# Fitting a nanobody to the strands of a Cry22Aa Ig-like domain

An exposed β-strand poses a mixed chemical problem: its backbone offers hydrogen bonds, while its side chains point alternately to opposite faces. At this site, on a bacterial pesticidal crystal protein Cry22Aa Ig-like domain-containing protein, those side chains include greasy isoleucines and charged lysines. The binder is a 124-residue nanobody. All structures here are computed, and every verdict on binding rests on a predicted score for the interface, with nothing measured.

Target: MNKLLQSLSALGVSATLVTPNLNADATTNTTPQIKGANDIVIKKGQDYNLLNGISAFDKEDGDLTDKIKVDGQIDTSKSGKYQIKYHVTDSDGAIKISTRYIEVK

Starting nanobody: QVQLQESGGGLVQAGGSLRLSCTTSGFTFSIPFMSWFRQAPGEEREFVGAISLEISYTDYADSVKGRFTISRDNAKNTFYLQMNSLKTEDTAVYYCAKAREDVLDKDSKAYYYWGQGTQVTVSS

In silico complex, binder last:
Amino acid sequence: MNKLLQSLSALGVSATLVTPNLNADATTNTTPQIKGANDIVIKKGQDYNLLNGISAFDKEDGDLTDKIKVDGQIDTSKSGKYQIKYHVTDSDGAIKISTRYIEVK
Amino acid sequence: QVQLQESGGGLVQAGGSLRLSCTTSGFTFSIPFMSWFRQAPGEEREFVGAISLEISYTDYADSVKGRFTISRDNAKNTFYLQMNSLKTEDTAVYYCAKAREDVLDKDSKAYYYWGQGTQVTVSS
């Protein structure tokens, strides 16, 4: 059972390669990740920085937070749902997109 | 059920063109990326290219750059691979693929959803 894990140790292994699903989804550890882009509700008139609480990380590149690009905008003076997309590209050209909705009430 | 289905493969003379289609169905979420891979007999799957209109992104393998173009029909769940100036080394089974997460990667191991493939054969 553990011999597959030992054969993969060199890359921080994507130890997930031993999951019962041997598909590529188990290797997302080698692609960038974005955290904090969950749906939220804010109050009308509230100042909000779209990068607040948003971070990015890649196992090989480390912290990519300063490389995050943002598509979309909000108008905090107007009630509504706003779609915001965050994306980041690592040094190998791999890209992650995270989509969130921010509701202004 | 989630499905990807390639079509449009066939036999073509070198220098010719083909257009492949990838029809998507059963997804309950947006598909921000679609990637094309190909596999010749006895080889690993090789990245061909990818597109996302959501972030205005395309990328192609060096071996096909300038000859292949990926596009999406916004009115349909269909992605296209236009292949021009085909060479015998383009002979392969072509696949469209999507990772489970919203990621693009050139490594085929990042991809979870795969079509059945469509054969492209380029004769000299």

Numbering is sequential along each chain and follows no antibody scheme. At the start, the binder's CDR3 forms backbone hydrogen bonds from D102 to target I97 and from L104 to target I95. Side chains from CDR1 and CDR2 gather over the same isoleucines. Binder E54 and E101 form salt bridges with target K85 and K96, respectively.

## Round 1: D102Y

With D102Y in CDR3, predicted affinity falls below that of the start. The aspartate lies against target I97 and shares a backbone hydrogen bond with it, whereas the tyrosine variant cannot be placed reliably. Tyrosine has the same backbone groups, so its bulk or the lost charge may unsettle the loop. The start remains the running best.

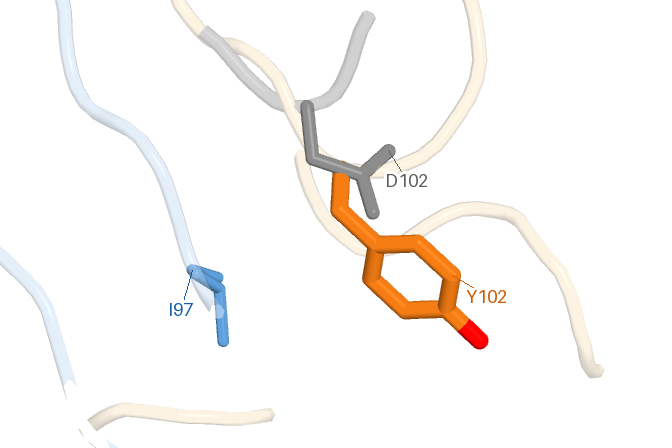
D102Y beside target I97, with the old side chain gray, the new one orange and the target's residues blue. Here and below, any dashes link polar atoms that lie close in one sampled model; only those that persist from model to model count as bonds in the text.

## Round 2: Y57F

Y57F in CDR2 is predicted to be neutral and is not kept. Both rings rest against target I95, although the binder settles differently. In this background, the hydroxyl seems to contribute little either way.

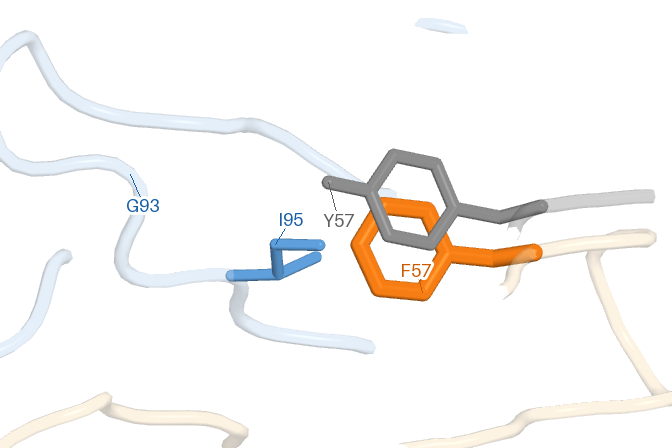
Y57F with target G93 and I95.

## Round 3: F33Y

F33Y in CDR1 leaves predicted affinity about level, and F33 stays. Phenylalanine covers target I95 and I97, while the more polar tyrosine has no consistent partner in the altered pose. The contacts do not explain why that loss goes unpenalized.

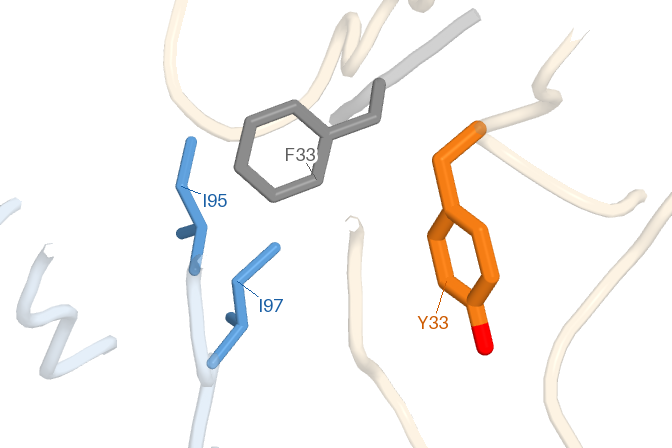
F33Y with target I95 and I97.

## Round 4: Y111W

Y111W in CDR3 comes out behind in the prediction and is dropped. The tyrosine has no lasting contact with the target, and the tryptophan variant yields no dependable binding geometry. The larger ring may disturb the loop's own arrangement, but no interface contact accounts for the result.

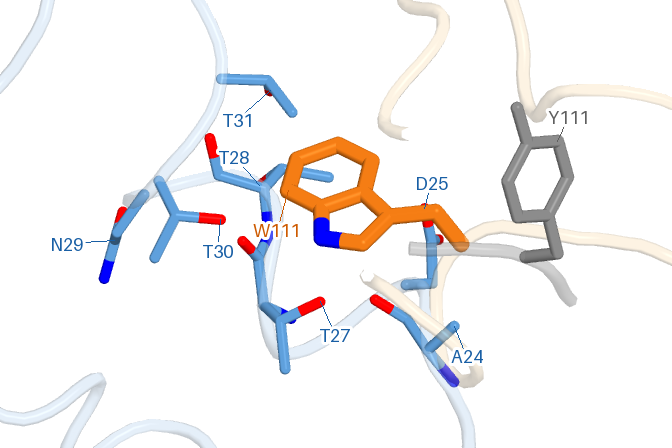
Y111W laid onto the earlier design's pose, with target A24, D25 and T27 through T31.

## Round 5: L104F

Predicted affinity rises with L104F in CDR3, making this variant the running best. Leucine engages target I95 only through a backbone hydrogen bond. Phenylalanine preserves that bond and, as the binder repositions, also presses against I95. The gain plausibly comes from burying more nonpolar surface at a position already held by its backbone.

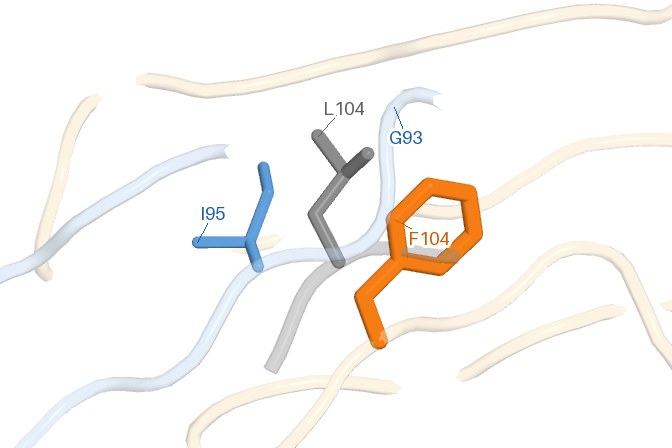
L104F with target G93 and I95.

## Round 6: Y57F

Y57F, now made alongside F104, is predicted to be beneficial and is carried forward. The pose adjusts, but the ring meets target I95 both before and after. Only L104F separates this background from that of round 2, so the effect appears to depend on it. With both rings at I95, the surroundings may suit a hydroxyl less well.

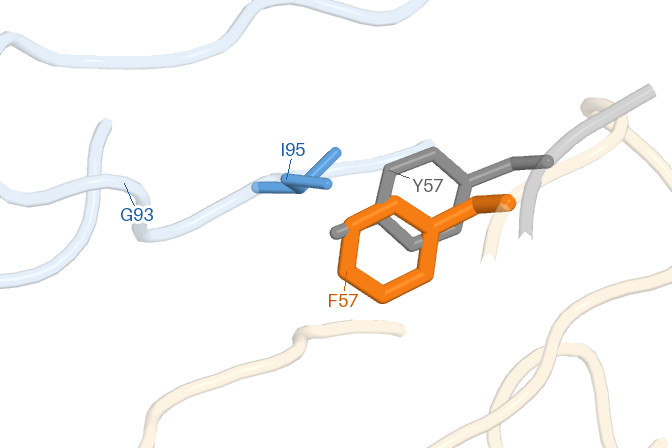
Y57F in the F104 background, with target G93 and I95.

## Round 7: V103T

V103T in CDR3 roughly ties with the running best in the prediction and is set aside. Valine touches target T31 and K96, while threonine keeps only K96 in a changed pose. Their similar branched shapes may explain why a hydroxyl can stand in for a methyl group.

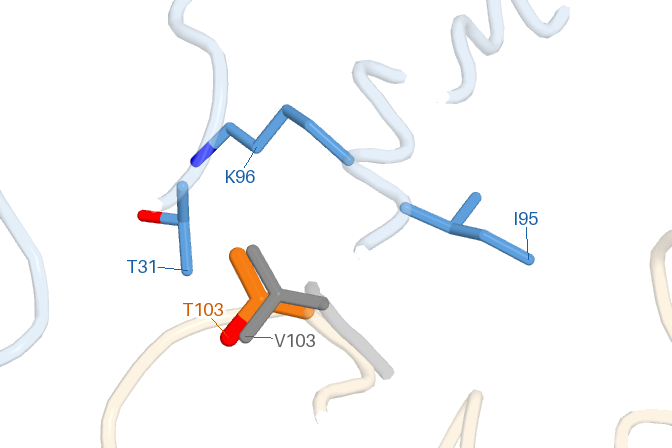
V103T with target T31, I95 and K96.

## Round 8: Y111E

Predicted affinity is far lower with Y111E, which is discarded. The binder moves, yet neither residue holds a contact with the target, so the cause is unclear. Glutamate removes a ring and adds charge to an already acidic CDR3, and either change could alter the loop's shape.

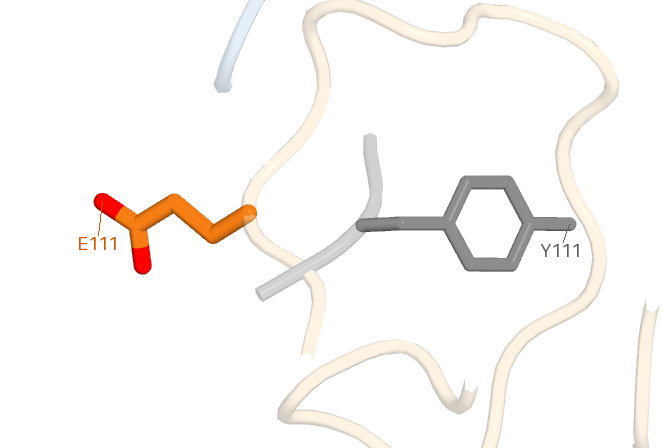
Y111E with the old binder laid onto the new pose and no target residue near enough to draw.

## Round 9: Y111N

Y111N is markedly inferior by the score, so Y111 stays. Again the pose changes without either residue engaging the target. Asparagine is uncharged, so charge alone cannot explain the losses here. One inference fits all three replacements: the loop depends on a ring of tyrosine's size, which tryptophan only partly mimics.

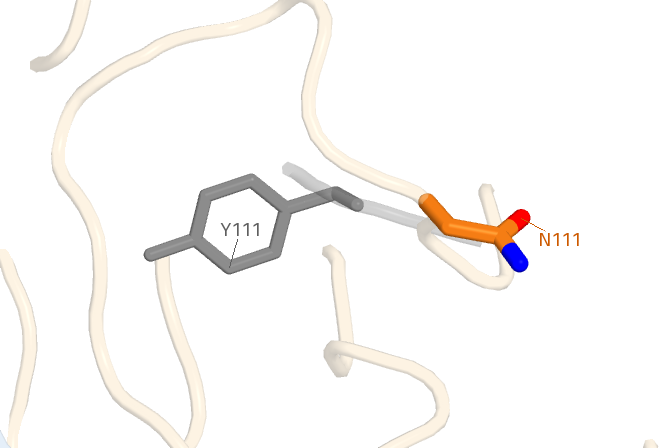
Y111N, with no target residue within drawing distance.

## Round 10: E54L

E54L in CDR2 is neutral in the prediction and is not adopted. Glutamate lies against target K85 and forms a salt bridge with it. Leucine instead makes a hydrogen bond to K85 through the backbone and reaches target I97, while binder I55 loses touch with target I95. These gains and losses may roughly cancel.

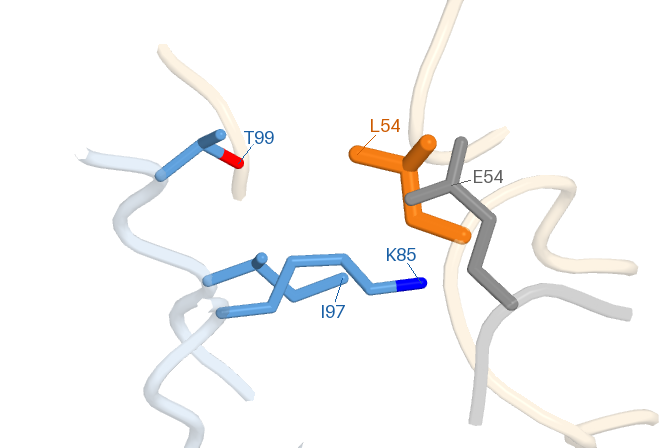
E54L with target K85, I97 and T99.

## Round 11: I55S

Predicted affinity falls steeply with I55S in CDR2, and the substitution is rejected. In the running best, this isoleucine spans target H87, I95 and I97. With serine, the model finds no trustworthy placement. A small polar side chain probably cannot fill the space over this largely nonpolar patch.

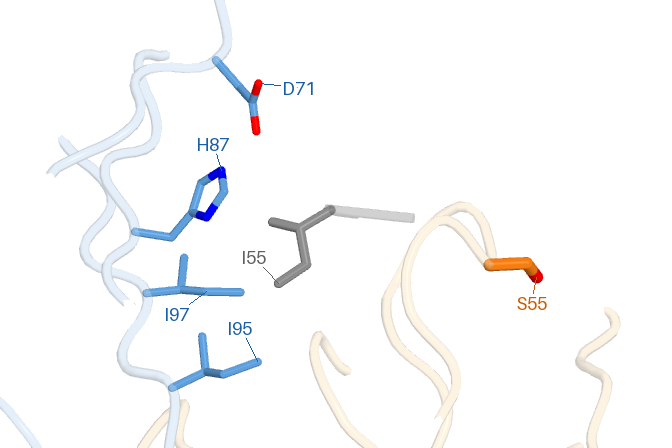
I55S laid onto the earlier design's pose, with target D71, H87, I95 and I97.

## Round 12: R100K

R100K in CDR3 makes no appreciable difference to predicted affinity, so R100 is retained. Arginine has no regular target partner, and lysine only grazes target N21 once the binder has moved. The swap conserves positive charge at what looks like a peripheral position.

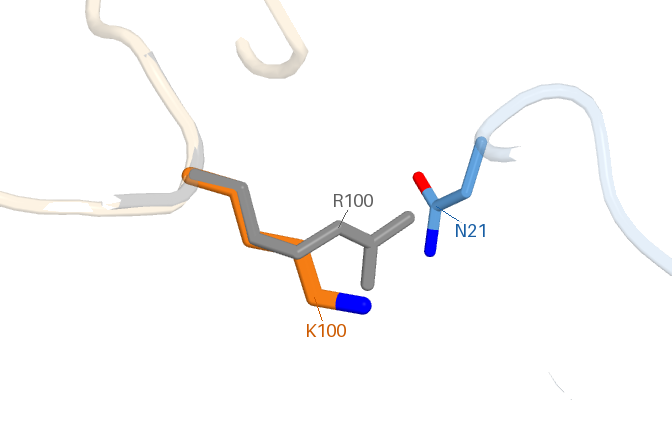
R100K near target N21, with the old binder laid onto the new pose.

## Round 13: F57L

F57L is predicted to be strongly deleterious, and F57 stays. The phenyl ring sits against target I95, whereas the leucine variant has no well-defined bound arrangement. Since tyrosine and phenylalanine both maintain this contact, the position seems to need the reach or flat face of a ring as well as hydrophobicity.

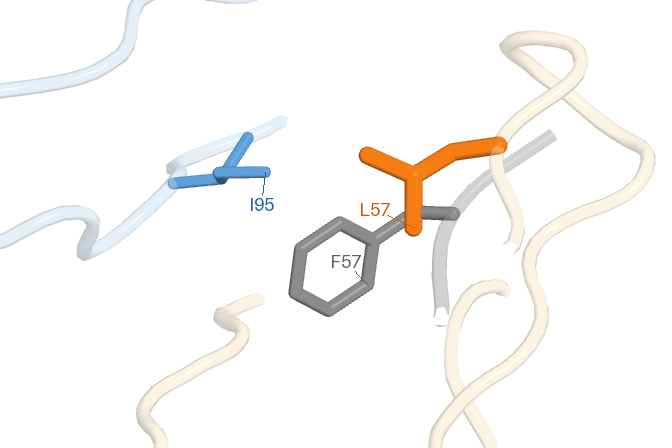
F57L with target I95.

## Round 14: D105T

D105T in CDR3 comes out ahead in the prediction and joins the running best. Both residues contact target T31, and although the pose changes, no new partner at this position explains the gain. Threonine may be cheaper to bury than a carboxylate, or its branched side chain may favor an extended backbone next to binder F104.

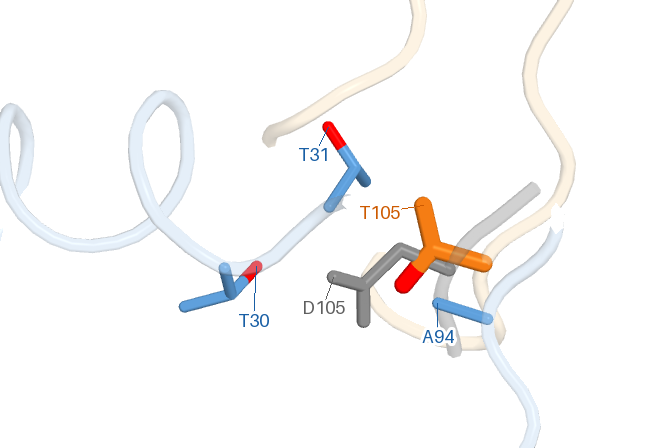
D105T with target T30, T31 and A94.

## Round 15: D107N

Predicted affinity holds about steady with D107N in CDR3, which is not carried forward. Aspartate makes no persistent contact, and asparagine merely brushes target A26 and T30 in a repositioned complex. Removing negative charge from this loop is apparently not enough in itself.

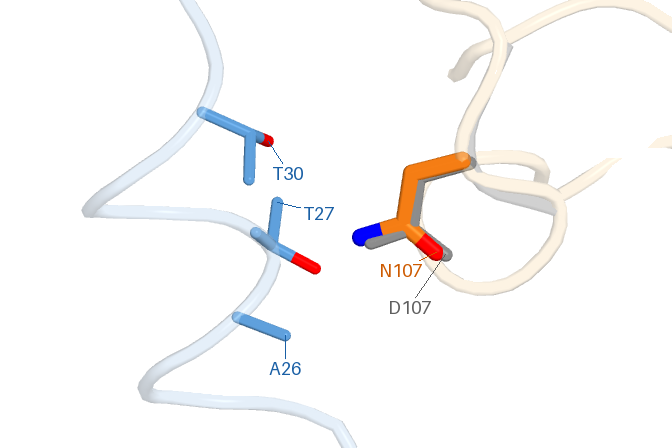
D107N with target A26, T27 and T30.

## Round 16: F33P

F33P comes out far behind in the prediction and is dropped. Proline keeps neither of the ring's contacts with target I95 and I97, and binder I55 also parts from I95. Tyrosine loses the same direct contacts without penalty in round 3, so the damage may come from proline's constrained backbone or from losing a ring that supports neighboring binder residues.

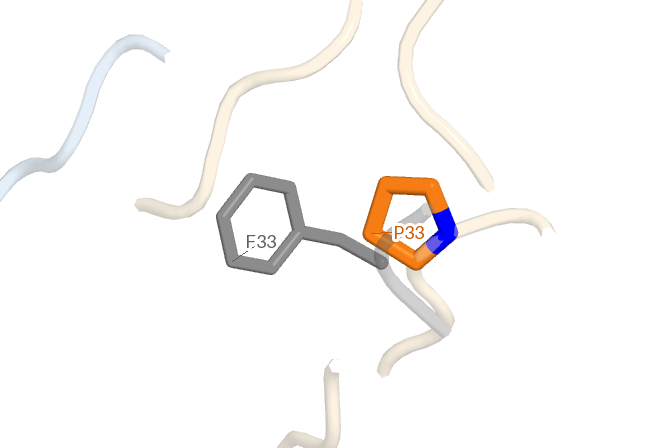
F33P with the old binder laid onto the new pose and no target residue close enough to show.

## Round 17: F104L

Predicted affinity is much lower after the reversion F104L, so F104 remains. The backbone hydrogen bond to target I95 survives, but the nonpolar contact disappears and the binder reorients. This loss is more pronounced than the gain in round 5, suggesting that the later substitutions rely partly on this ring.

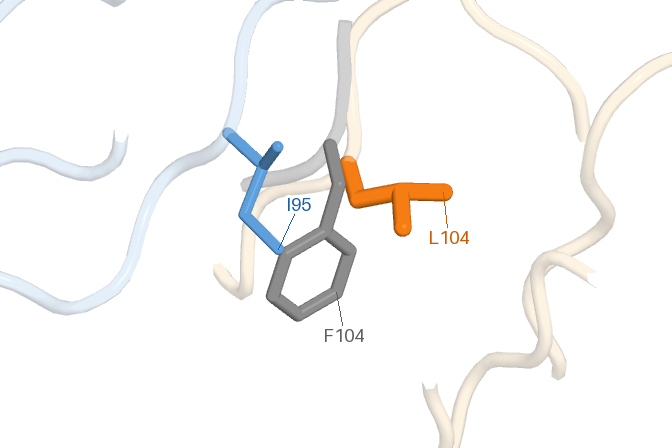
F104L near target I95, with the old binder laid onto the new pose.

## Round 18: E54F

E54F is on a par with the running best by the score and is not kept. Phenylalanine gives up the salt bridge but still lies along target K85, and it adds contact with target I97. As with leucine, nonpolar contact appears to compensate for the missing ion pair.

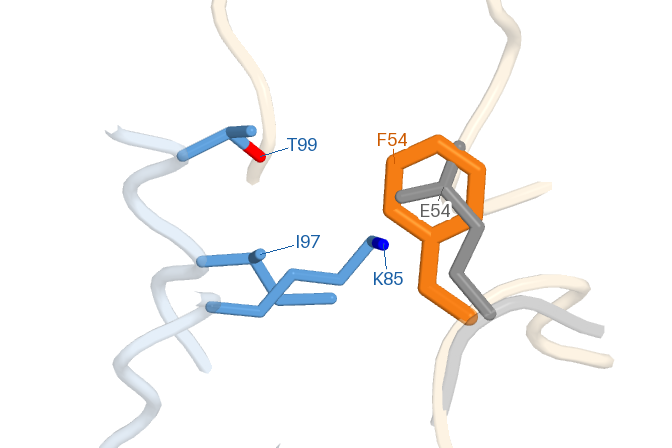
E54F with target K85, I97 and T99.

## The final design

The overall best design is L104F+Y57F+D105T. Its predicted affinity is far higher than that of the start, and its interface is modelled with moderate confidence.

Final nanobody: QVQLQESGGGLVQAGGSLRLSCTTSGFTFSIPFMSWFRQAPGEEREFVGAISLEISFTDYADSVKGRFTISRDNAKNTFYLQMNSLKTEDTAVYYCAKAREDVFTKDSKAYYYWGQGTQVTVSS

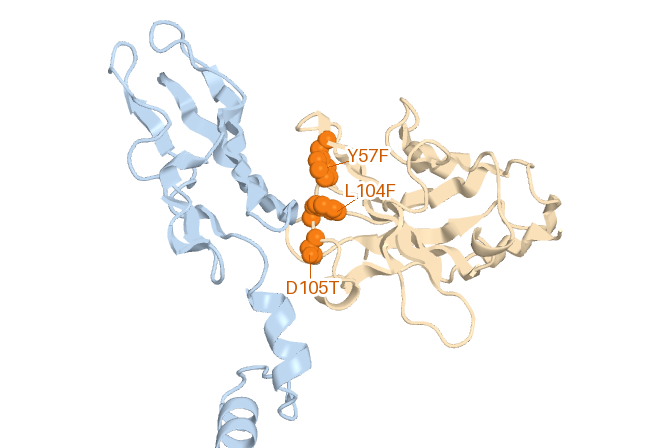
The whole final complex, with the target pale blue, the binder pale orange and the side chains that differ from the start as orange spheres.

## What this target wants from a binder

The predictions favor a nonpolar cover over target I95 and I97, built from binder F33, I55, F57 and F104. Phenylalanine is the best of the residues tried at 57 and 104, though its edge over tyrosine at 57 appears only with F104 present. Position 55 suits a substantial hydrophobic side chain, and 33 accepts phenylalanine or, in the starting background, tyrosine.

Along the target strand, the favored design keeps backbone hydrogen bonds from binder D102 and F104, with threonine preferred to aspartate at 105, beside target T31. The salt bridge from binder E101 to target K96 persists, but its importance is untested. There is more freedom at binder position 54, where glutamate, leucine and phenylalanine fare alike, and conservative changes are tolerated at 100, 103 and 107.

In the binder, the predictions disfavor leucine at 57 or 104, serine at 55, proline at 33 and tyrosine at 102. They also favor leaving Y111 alone: it has no consistent contact with the target, yet every replacement tried lowers predicted affinity.